# Side-chain changes in a nanobody against bacterial diacylglycerol kinase

The starting design is a 115-residue nanobody (VHH) directed at a bacterial diacylglycerol kinase.

Target sequence: MSEFEQATVVASRGDGTYDAAIVEGWDIAGNANGGYLIALAARAMTDAVERPPLSITAHYLSPGKVGPVTIDVDVVRAGRRMAVVRSTVASPEHGPVMALLGTFADQPAPEDAGPSVIAAAPPELPPIEQCVPAGPPVGMNDSGFGQRVVCSYHPDDTGFRSGNPTGTAVMRGWFEFADGTDVDAFGLLVALDAFAPVCFNREEFPPSWAPTLELTAHVRESPAPGPLRCVFRSRFIQNGMFEEDGEIWDSRGVLVAQSRQLALIPKPA

Starting nanobody: QVQLQESGGGLVQAGGSLRLSCAVSGIIFSELSLYWYRQAPGKQRELVAIILGNGVTIYADSAKGRFTISRDNTKNTVYLQMDNLKPEDTAVYYCNALYKLDQYWGQGTQVTVSS

Co-folded model of the target and the binder:
């Protein structure tokens, strides 16, 4: 098993509850990465309905600390192709961590897919070897997560790392797992939350802890092998909060995932 | 009444091995997820190894490659095999059992690794 697969194992109790753990090495400064938490819960939700994630909304209730968790899964509705599933992740020591609601479905057969309209293109990026691999932003502890994933930033988007914000709340780059594992539907949930908050490239928001309130992810297709092209942007920073929209494109140029999150702006250091 | 009793601790020289045991009574053992924690003096308790009800094992980075968690459902016992011990492994080791959100703890067994 890959490191990601090992870190997201779940054990069914047969009654809609699952034993799992938040695993060391998937945290940023002692708090589990939000996308990793969504992926962990999604494993249990998928197990319950035997269908991969299509859409998941997650509300982050408290920081996820390394240690045991219980994942409750409630199948709200199960149709022939689609199931609606809700879930909570809770720590016996620290209480509720995350609440989720999602739609789980197999991708339709090509003959049933209908017409496509793709009104966007993948972000333009240099080859990955000409991009800048990055761990956590300057001023944050590097703990385990930056050793599990590699985000290789467009060279023009790295100003936040050196205290020279670019002036634009956009980050483009490549995503891959550090151990070379191919990204699947669950790995896309990690990829959607793996990059630094794009607001760090604005002078007003120096890098600091910027907690996510809610993240909605859409898994649009299974990715082809290879590093993924990602772009994230924020357009609306107001009232102490920011949205961040994401797109992930695979090696074929296919849109494989989308997201929107709402988060609190970073506090001054 | 649920009881967890650790044994197998002691003094060992660096590079040596110990096997910890934790016997569980008063609850259906096969329904438990089982954990080993340790706490060194002046430090916070840290998770070392996990074995879930389906037999899947998970290890802290400090334990990978040196420690092995296992369970024997016929003896209601969880084990921690510790190899290539280092002085920084010196701690009280605690057995922990989890049934959903209900936790049960043993009293701990001292492991001391001399240089």
């Amino acid at each position: 098993m890959s490191e990601f697969e090992q870190a997201t194992v779940v054990a069914s109790r047969g009654d809609g509850t699952y034993d799992a753990a938040i695993v060391e090495g998937w945290d940023i400064a002692g708090n589990a990465n939000g996308g990793y938490l969504i992926a962990l819960a999604a494993r249990a939700m998928t197990d319950a309905v035997e269908r991969p994630p299509l859409s998941i909304t997650a509300h982050y209730l408290s920081p996820g600390k390394v240690g045991p968790v219980t994942i409750d899964v409630d199948v709200v509705r199960a149709g022939r192709r689609m199931a609606v599933v809700r879930s909570t992740v809770a720590s016996p020591e620290h209480g509720p961590v995350m609440a989720l609601l999602g739609t789980f479905a197999d991708q339709p057969a090509p003959e049933d897919a209908g017409p496509s309209v793709i009104a966007a293109a993948p972000p333009e990026l240099p080859p990955i070897e000409q991009c800048v691999p990055a761990g956590p932003p300057v001023g944050m502890n590097d703990s385990g997560f930056g050793q599990r994933v590699v985000c290789s930033y467009h060279p023009d988007d790295t100003g936040f790392r050196s205290g020279n914000p670019t002036g634009t709340a956009v980050m483009r780059g490549w995503f891959e797992f550090a151990d070379g594992t191919d990204v699947d539907a669950f790995g896309l949930l990690v990829a959607l939350d793996a990059f630094a908050p794009v607001c760090f490239n604005r002078e007003e928001f120096p890098p600091s802890w910027a907690p996510t309130l809610e993240l909605t992810a859409h898994v649009r297709e299974s990715p082809a092998p290879g590093p993924l092209r990602c772009v994230f942007r924020s357009r609306f920073i107001q009232n102490g909060m920011f949205e961040e929209d994401g797109e992930i494109w695979d090696s074929r140029g296919v849109l494989v995932a989308q997201s929107r999150q709402l988060a609190l702006i970073p506090k001054p250091a | 009444q649920v009881q967890l009793q650790e044994s197998g601790g002691g003094l060992v020289q660096a590079g040596g091995s110990l096997r910890l045991s934790c016997a569980v009574s008063g609850i259906i053992f096969s329904e438990l997820s089982l954990y080993w924690y340790r706490q060194a003096p002046g430090k916070q308790r840290e998770l070392v190894a996990i074995i879930l009800g389906n037999g899947v094992t998970i290890y802290a980075d400090s334990a990978k490659g040196r420690f092995t968690i296992s369970r024997d459902n016929t003896k209601n016992t969880v084990y921690l095999q510790m190899d290539n011990l280092k002085p920084e492994d010196t701690a009280v080791y605690y057995c922990n059992a989890l049934y959903k959100l209900d936790q049960y703890w043993g009293q701990g067994t001292q492991v001391t690794v001399s240089s």

Every structure and outcome here is a prediction, with no measured affinity behind it. Numbering runs sequentially along each chain and follows no antibody scheme.

The nanobody sits across several target strands and their neighboring loops. Its CDR1 hydrogen-bonds to target R13 and D19 and touches P68, while CDR2 lies against target V9, A11 and V23. CDR3 spans target R13, D15, P68, T70, A90 and P92, and framework D61 forms a salt bridge with target R148.

Each mutant is built on the working design, the best one so far, and compared with it. All changes are in the binder.

## K100G

In CDR3, K100 rests against target R13, forms a salt bridge with D15 and hydrogen-bonds to T70 through its backbone. With K100G applied, predicted binding falls sharply, and the mutant has no reliable placement on the target. Glycine removes the charge and loosens the loop, either of which could undo an anchor. K100 stays.

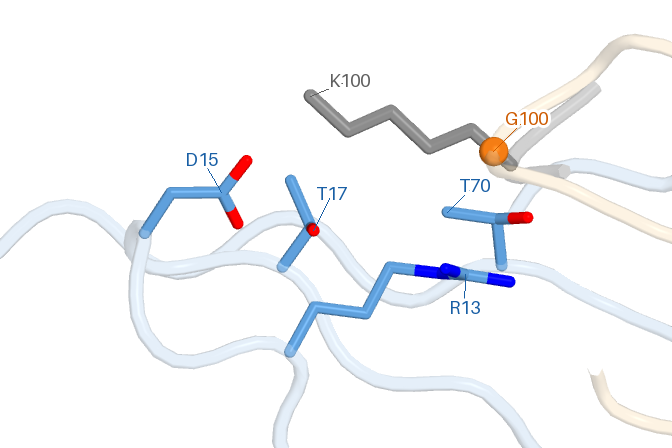
K100G near target R13, D15, T17 and T70, with the old side chain in gray, the new in orange and target residues in blue. Throughout, dashed lines are the polar contacts of just the one model drawn; some don't hold up in repeat predictions, and the text doesn't count them.

## G53F and K100R

G53 in CDR2 makes no lasting contact, and K100 pairs with target D15. Once G53F and K100R are introduced, binding is expected to increase.

F53 lies against target A11, R13 and D19. R100 keeps the lysine's contacts and adds a hydrogen bond to T17, despite sitting near the like-charged R13. Binder N54 and I58 lose touch with target A11 and V9, respectively. Both the added ring surface and arginine's extra hydrogen-bond donors could help, and their shares cannot be separated. The pair enters the working design.

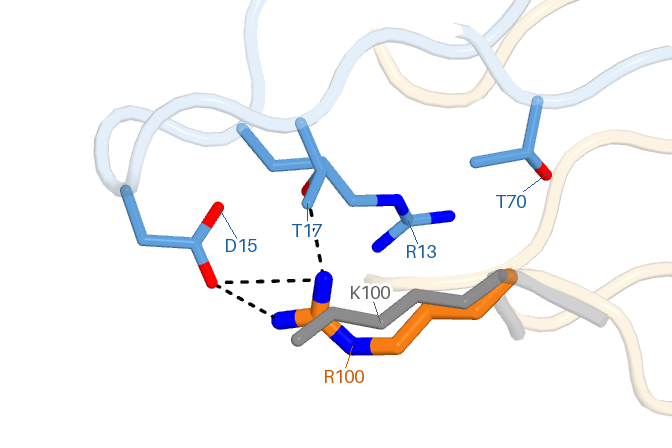
K100R with target R13, D15, T17 and T70.

## L52F and Q103S

L52 in CDR2 touches target A11, and Q103 in CDR3 touches P92. Against the working design, L52F with Q103S likely wins on binding.

F52 extends from target A11 to D19 and A20, while S103 only grazes P92. Binder L101 picks up target S91, and binder K64 no longer sits near the like-charged R148. A broad ring plausibly covers the small alanines better than leucine, though neither change is tested alone. Both carry forward.

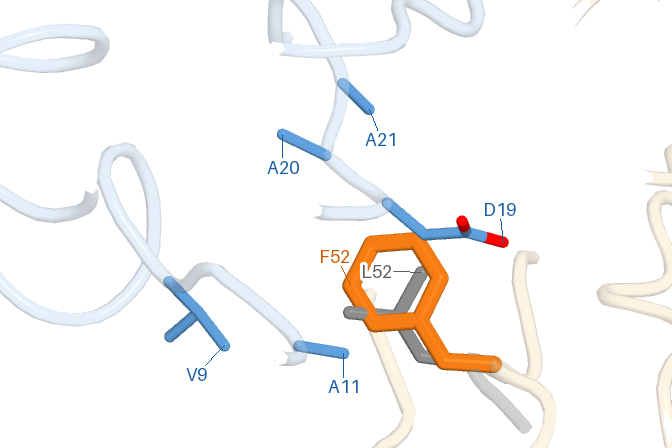
L52F with target V9, A11, D19, A20 and A21.

## L101W

L101 in CDR3 nestles against target T70, A90, S91 and P92. The L101W mutant performs far worse than the working design in the prediction.

W101 keeps T70 and reaches D72 but leaves the other residues behind. Binder R45 loses a salt bridge to target E93, while binder K64 gains a hydrogen bond to target Q6. The indole is probably too bulky for the spot leucine occupies. L101 stays.

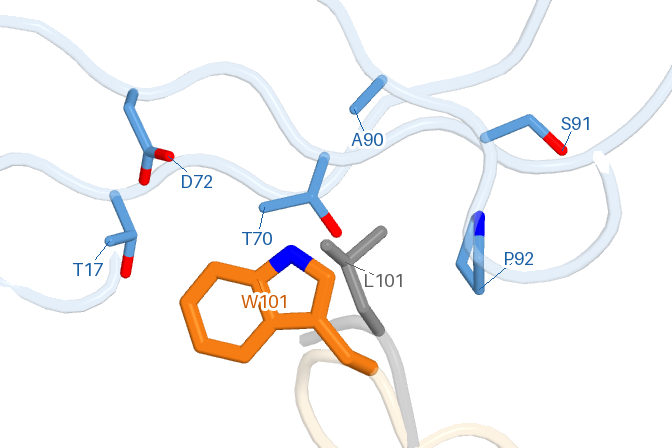
L101W with target T17, T70, D72, A90, S91 and P92.

## L98V

L98 in CDR3 touches target P68 and P92. With L98V applied, binding is presumably enhanced.

V98 keeps only P68, and binder S103 now settles against P92. Binder F53 loses contact with target S12, and R100 with target R13. The contacts alone do not explain the gain, although a shorter, branched side chain may let the loop seat more comfortably. V98 joins the working design.

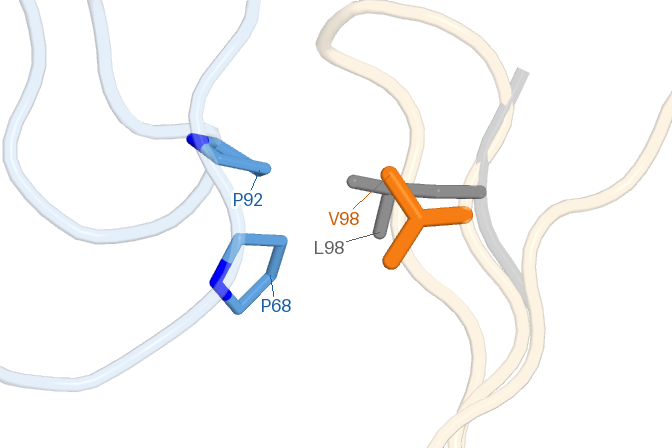
L98V with target P68 and P92.

## I58R

I58 in CDR2 makes a nonpolar contact with target V23. The I58R mutant is predicted to perform far worse than the working design.

R58 reaches target Q6 and V9, hydrogen-bonding to the Q6 backbone. The binder shifts, and its F52 comes off target A11. The new bond apparently cannot make up for the lost V23 contact and the disturbed seating. I58 stays.

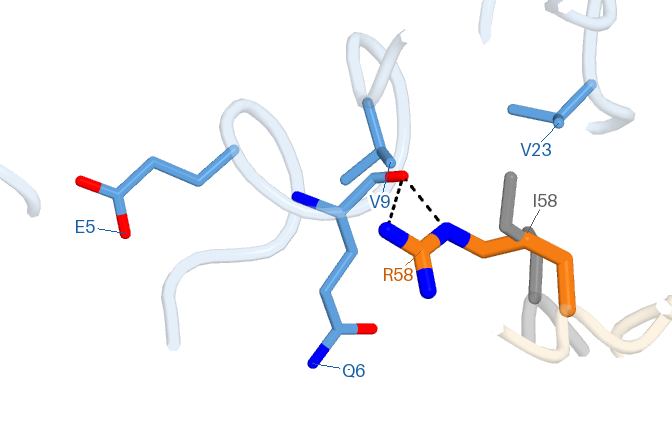
I58R with target E5, Q6, V9 and V23.

## S33Y and Y99Q

S33 in CDR1 hydrogen-bonds to target D19, and Y99 in CDR3 leans on R13. In silico, the affinity of the S33Y, Y99Q mutant declines steeply, and no dependable pose emerges. Tyrosine may crowd the space where serine meets D19, and glutamine offers R13 no aromatic face. Either could be responsible, and neither is kept.

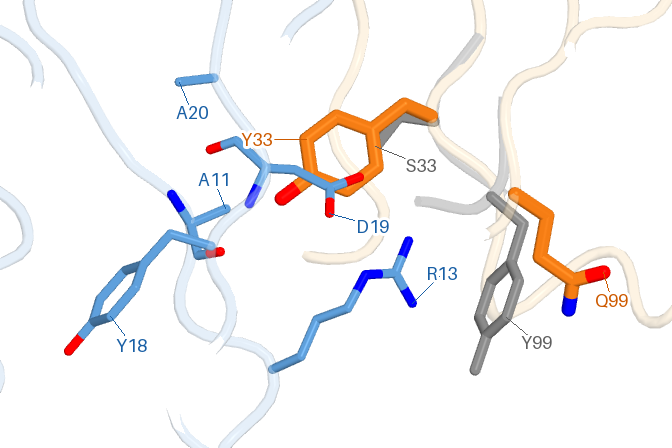
S33Y and Y99Q laid onto the earlier design's pose, with target A11, R13, Y18, D19 and A20.

## Y35L and F52G

Y35 in CDR1 touches target P68, and F52 in the working design covers V9, A11, D19 and A20. Once Y35L and F52G are made, binding is expected to decrease greatly.

L35 still touches P68, but G52 holds no steady contact. Uncovering the patch beneath F52 is the likelier cause, though the smaller residue at 35 may contribute. Both changes are dropped.

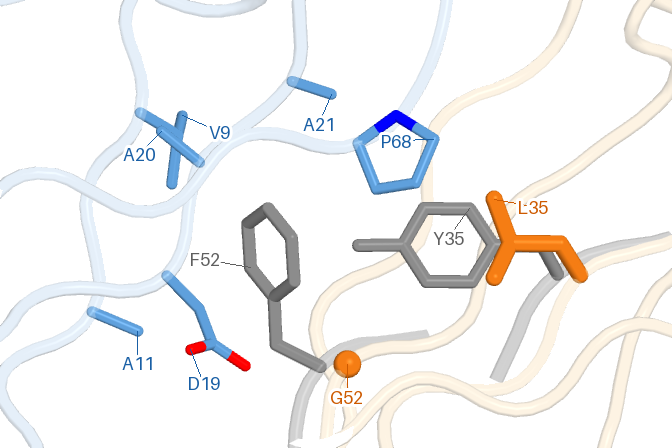
F52G and Y35L with target V9, A11, D19, A20, A21 and P68.

## V56I

V56 in CDR2 just brushes target V9. Against the working design, V56I likely ties on binding. The extra carbon makes fuller contact with V9, but this seems to add little. V56 stays.

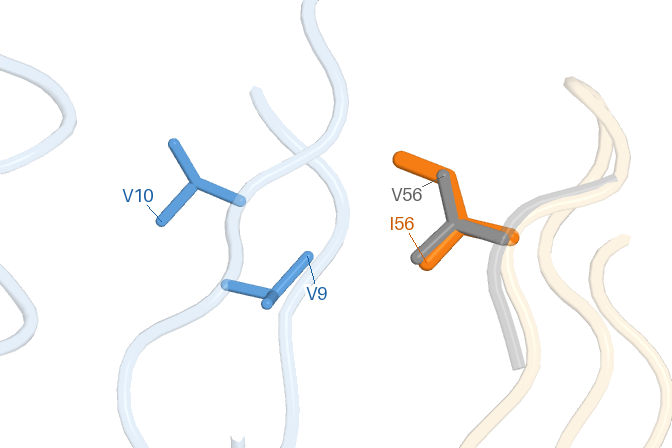
V56I with target V9 and V10.

## F52R and F53Y

Both CDR2 rings touch target A11 and D19, with F52 also reaching V9 and A20, and F53 reaching R13. The F52R, F53Y mutant performs far worse in the model and cannot be placed with confidence. These changes bring a charge and a hydroxyl onto a partly nonpolar surface, where burying them may be costly. This mutant cannot apportion the loss, and both phenylalanines stay.

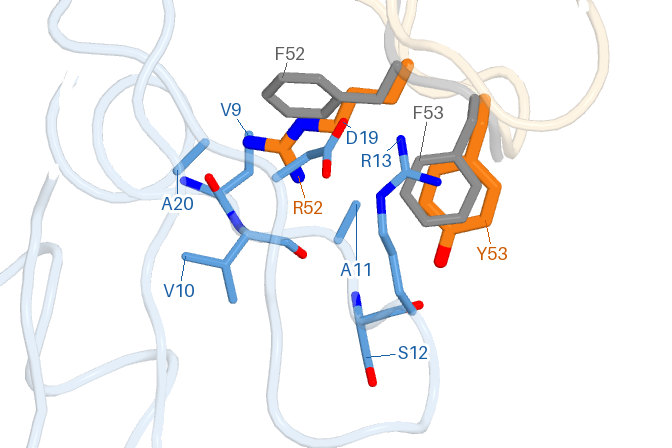
F52R and F53Y laid onto the earlier design's pose, with target V9, V10, A11, S12, R13, D19 and A20.

## F53T and L101W

F53 covers target A11, R13 and D19, while L101 meets T70, A90 and P92. With F53T and L101W applied, predicted binding is greatly reduced.

T53 barely reaches R13 and D19. W101 lies on T17 and T70, again away from A90 and P92. Binder R100 trades its hydrogen bond to target T17 for a backbone bond to T70, and binder K64 bonds to target Q6. L101W alone already brings a large predicted loss, so the cost of F53T is unclear. Neither is kept.

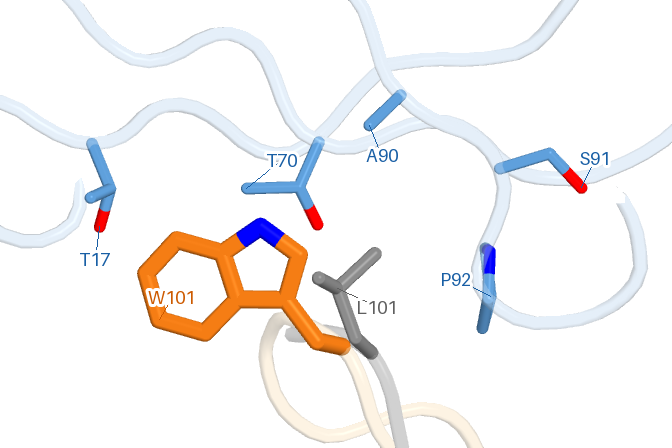
L101W with target T17, T70, A90, S91 and P92.

## E31M and I58V

E31 in CDR1 hydrogen-bonds to target R13 through its backbone, and I58 touches V23. The E31M, I58V mutant is expected to perform worse than the working design.

M31 preserves the backbone bond, while V58 touches V9 instead of V23. Losing V23 may matter, as with I58R, but so may removing a negative charge near R13. Both changes are set aside.

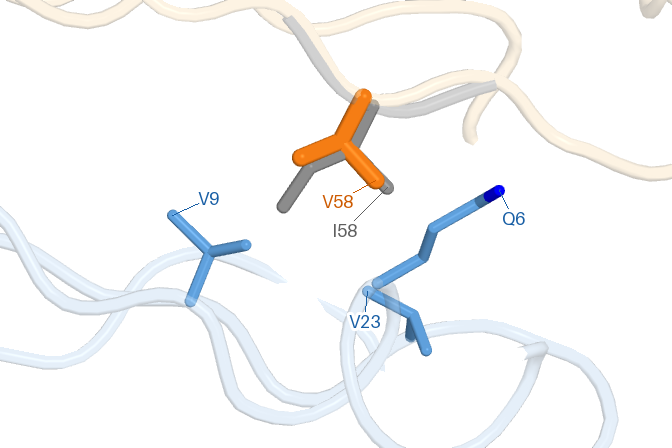
I58V with target Q6, V9 and V23.

## Y99F

The ring of binder Y99 rests on target R13. In silico, the affinity of Y99F is on par with the working design. F99 keeps that contact, although binder S103 slips off target P92. The hydroxyl therefore appears dispensable. Y99 stays.

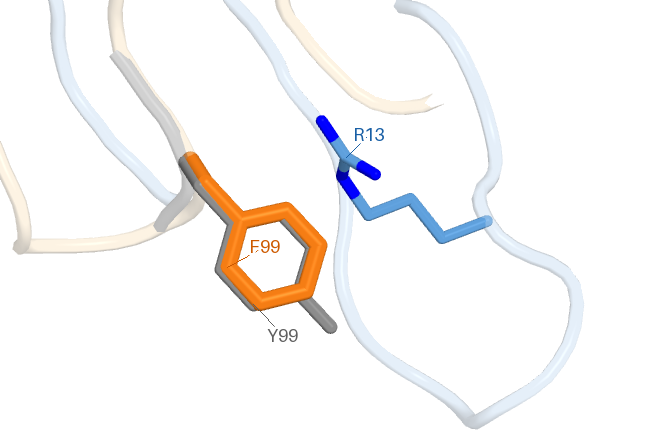
Y99F with target R13.

## F52R

Binder F52 spreads over target V9, A11, D19 and A20. Once F52R is made by itself, binding is expected to decrease sharply, and no credible pose remains. Even with the acidic D19 nearby, arginine seems a poor substitute for a nonpolar ring. This change could account for the earlier F52R, F53Y result, leaving the effect of Y53 unknown. F52 stays.

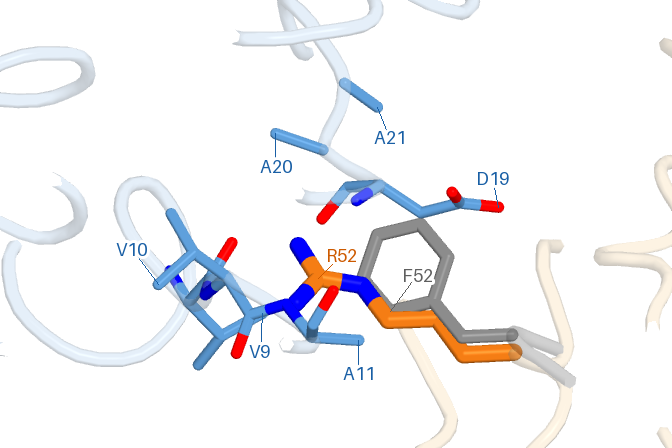
F52R laid onto the earlier design's pose, with target V9, V10, A11, D19, A20 and A21.

## The resulting design

The best design carries L52F, G53F, L98V, K100R and Q103S. It is predicted to bind far better than the start, with a confidently modelled interface.

Final nanobody: QVQLQESGGGLVQAGGSLRLSCAVSGIIFSELSLYWYRQAPGKQRELVAIIFFNGVTIYADSAKGRFTISRDNTKNTVYLQMDNLKPEDTAVYYCNAVYRLDSYWGQGTQVTVSS

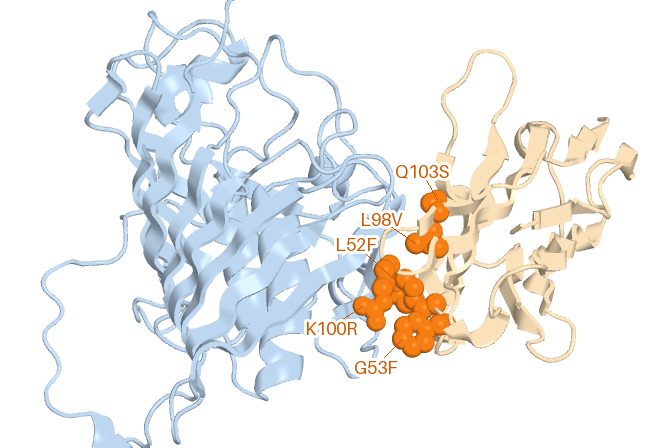
The whole final complex, with the target pale blue, the binder pale orange and side chains that differ from the start as orange spheres.

## What this target wants from a binder

The predictions favor nonpolar rings in CDR2: F52 over target V9, A11, D19 and A20, and F53 beside it, reaching R13. The evidence is firmer at 52, where arginine alone is very costly. Binder position 58 does best with isoleucine against target V23, while 56 accepts valine or isoleucine.

In CDR3, the favored design has a positive side chain at 100 paired with target D15, and arginine there also bonds to T17. It has a compact valine at 98 on target P68 and a leucine at 101 against T70, A90 and P92. Either tyrosine or phenylalanine serves at 99 against target R13. Binder S33 bonding to target D19, Y35 on P68, S103 by P92 and the D61 salt bridge to R148 also belong to this interface, though their separate contributions are untested.

The predictions argue against glycine at binder position 100, arginine at 52 or 58, and tryptophan at 101. They also disfavor the pairs S33Y with Y99Q, Y35L with F52G and, less strongly, E31M with I58V.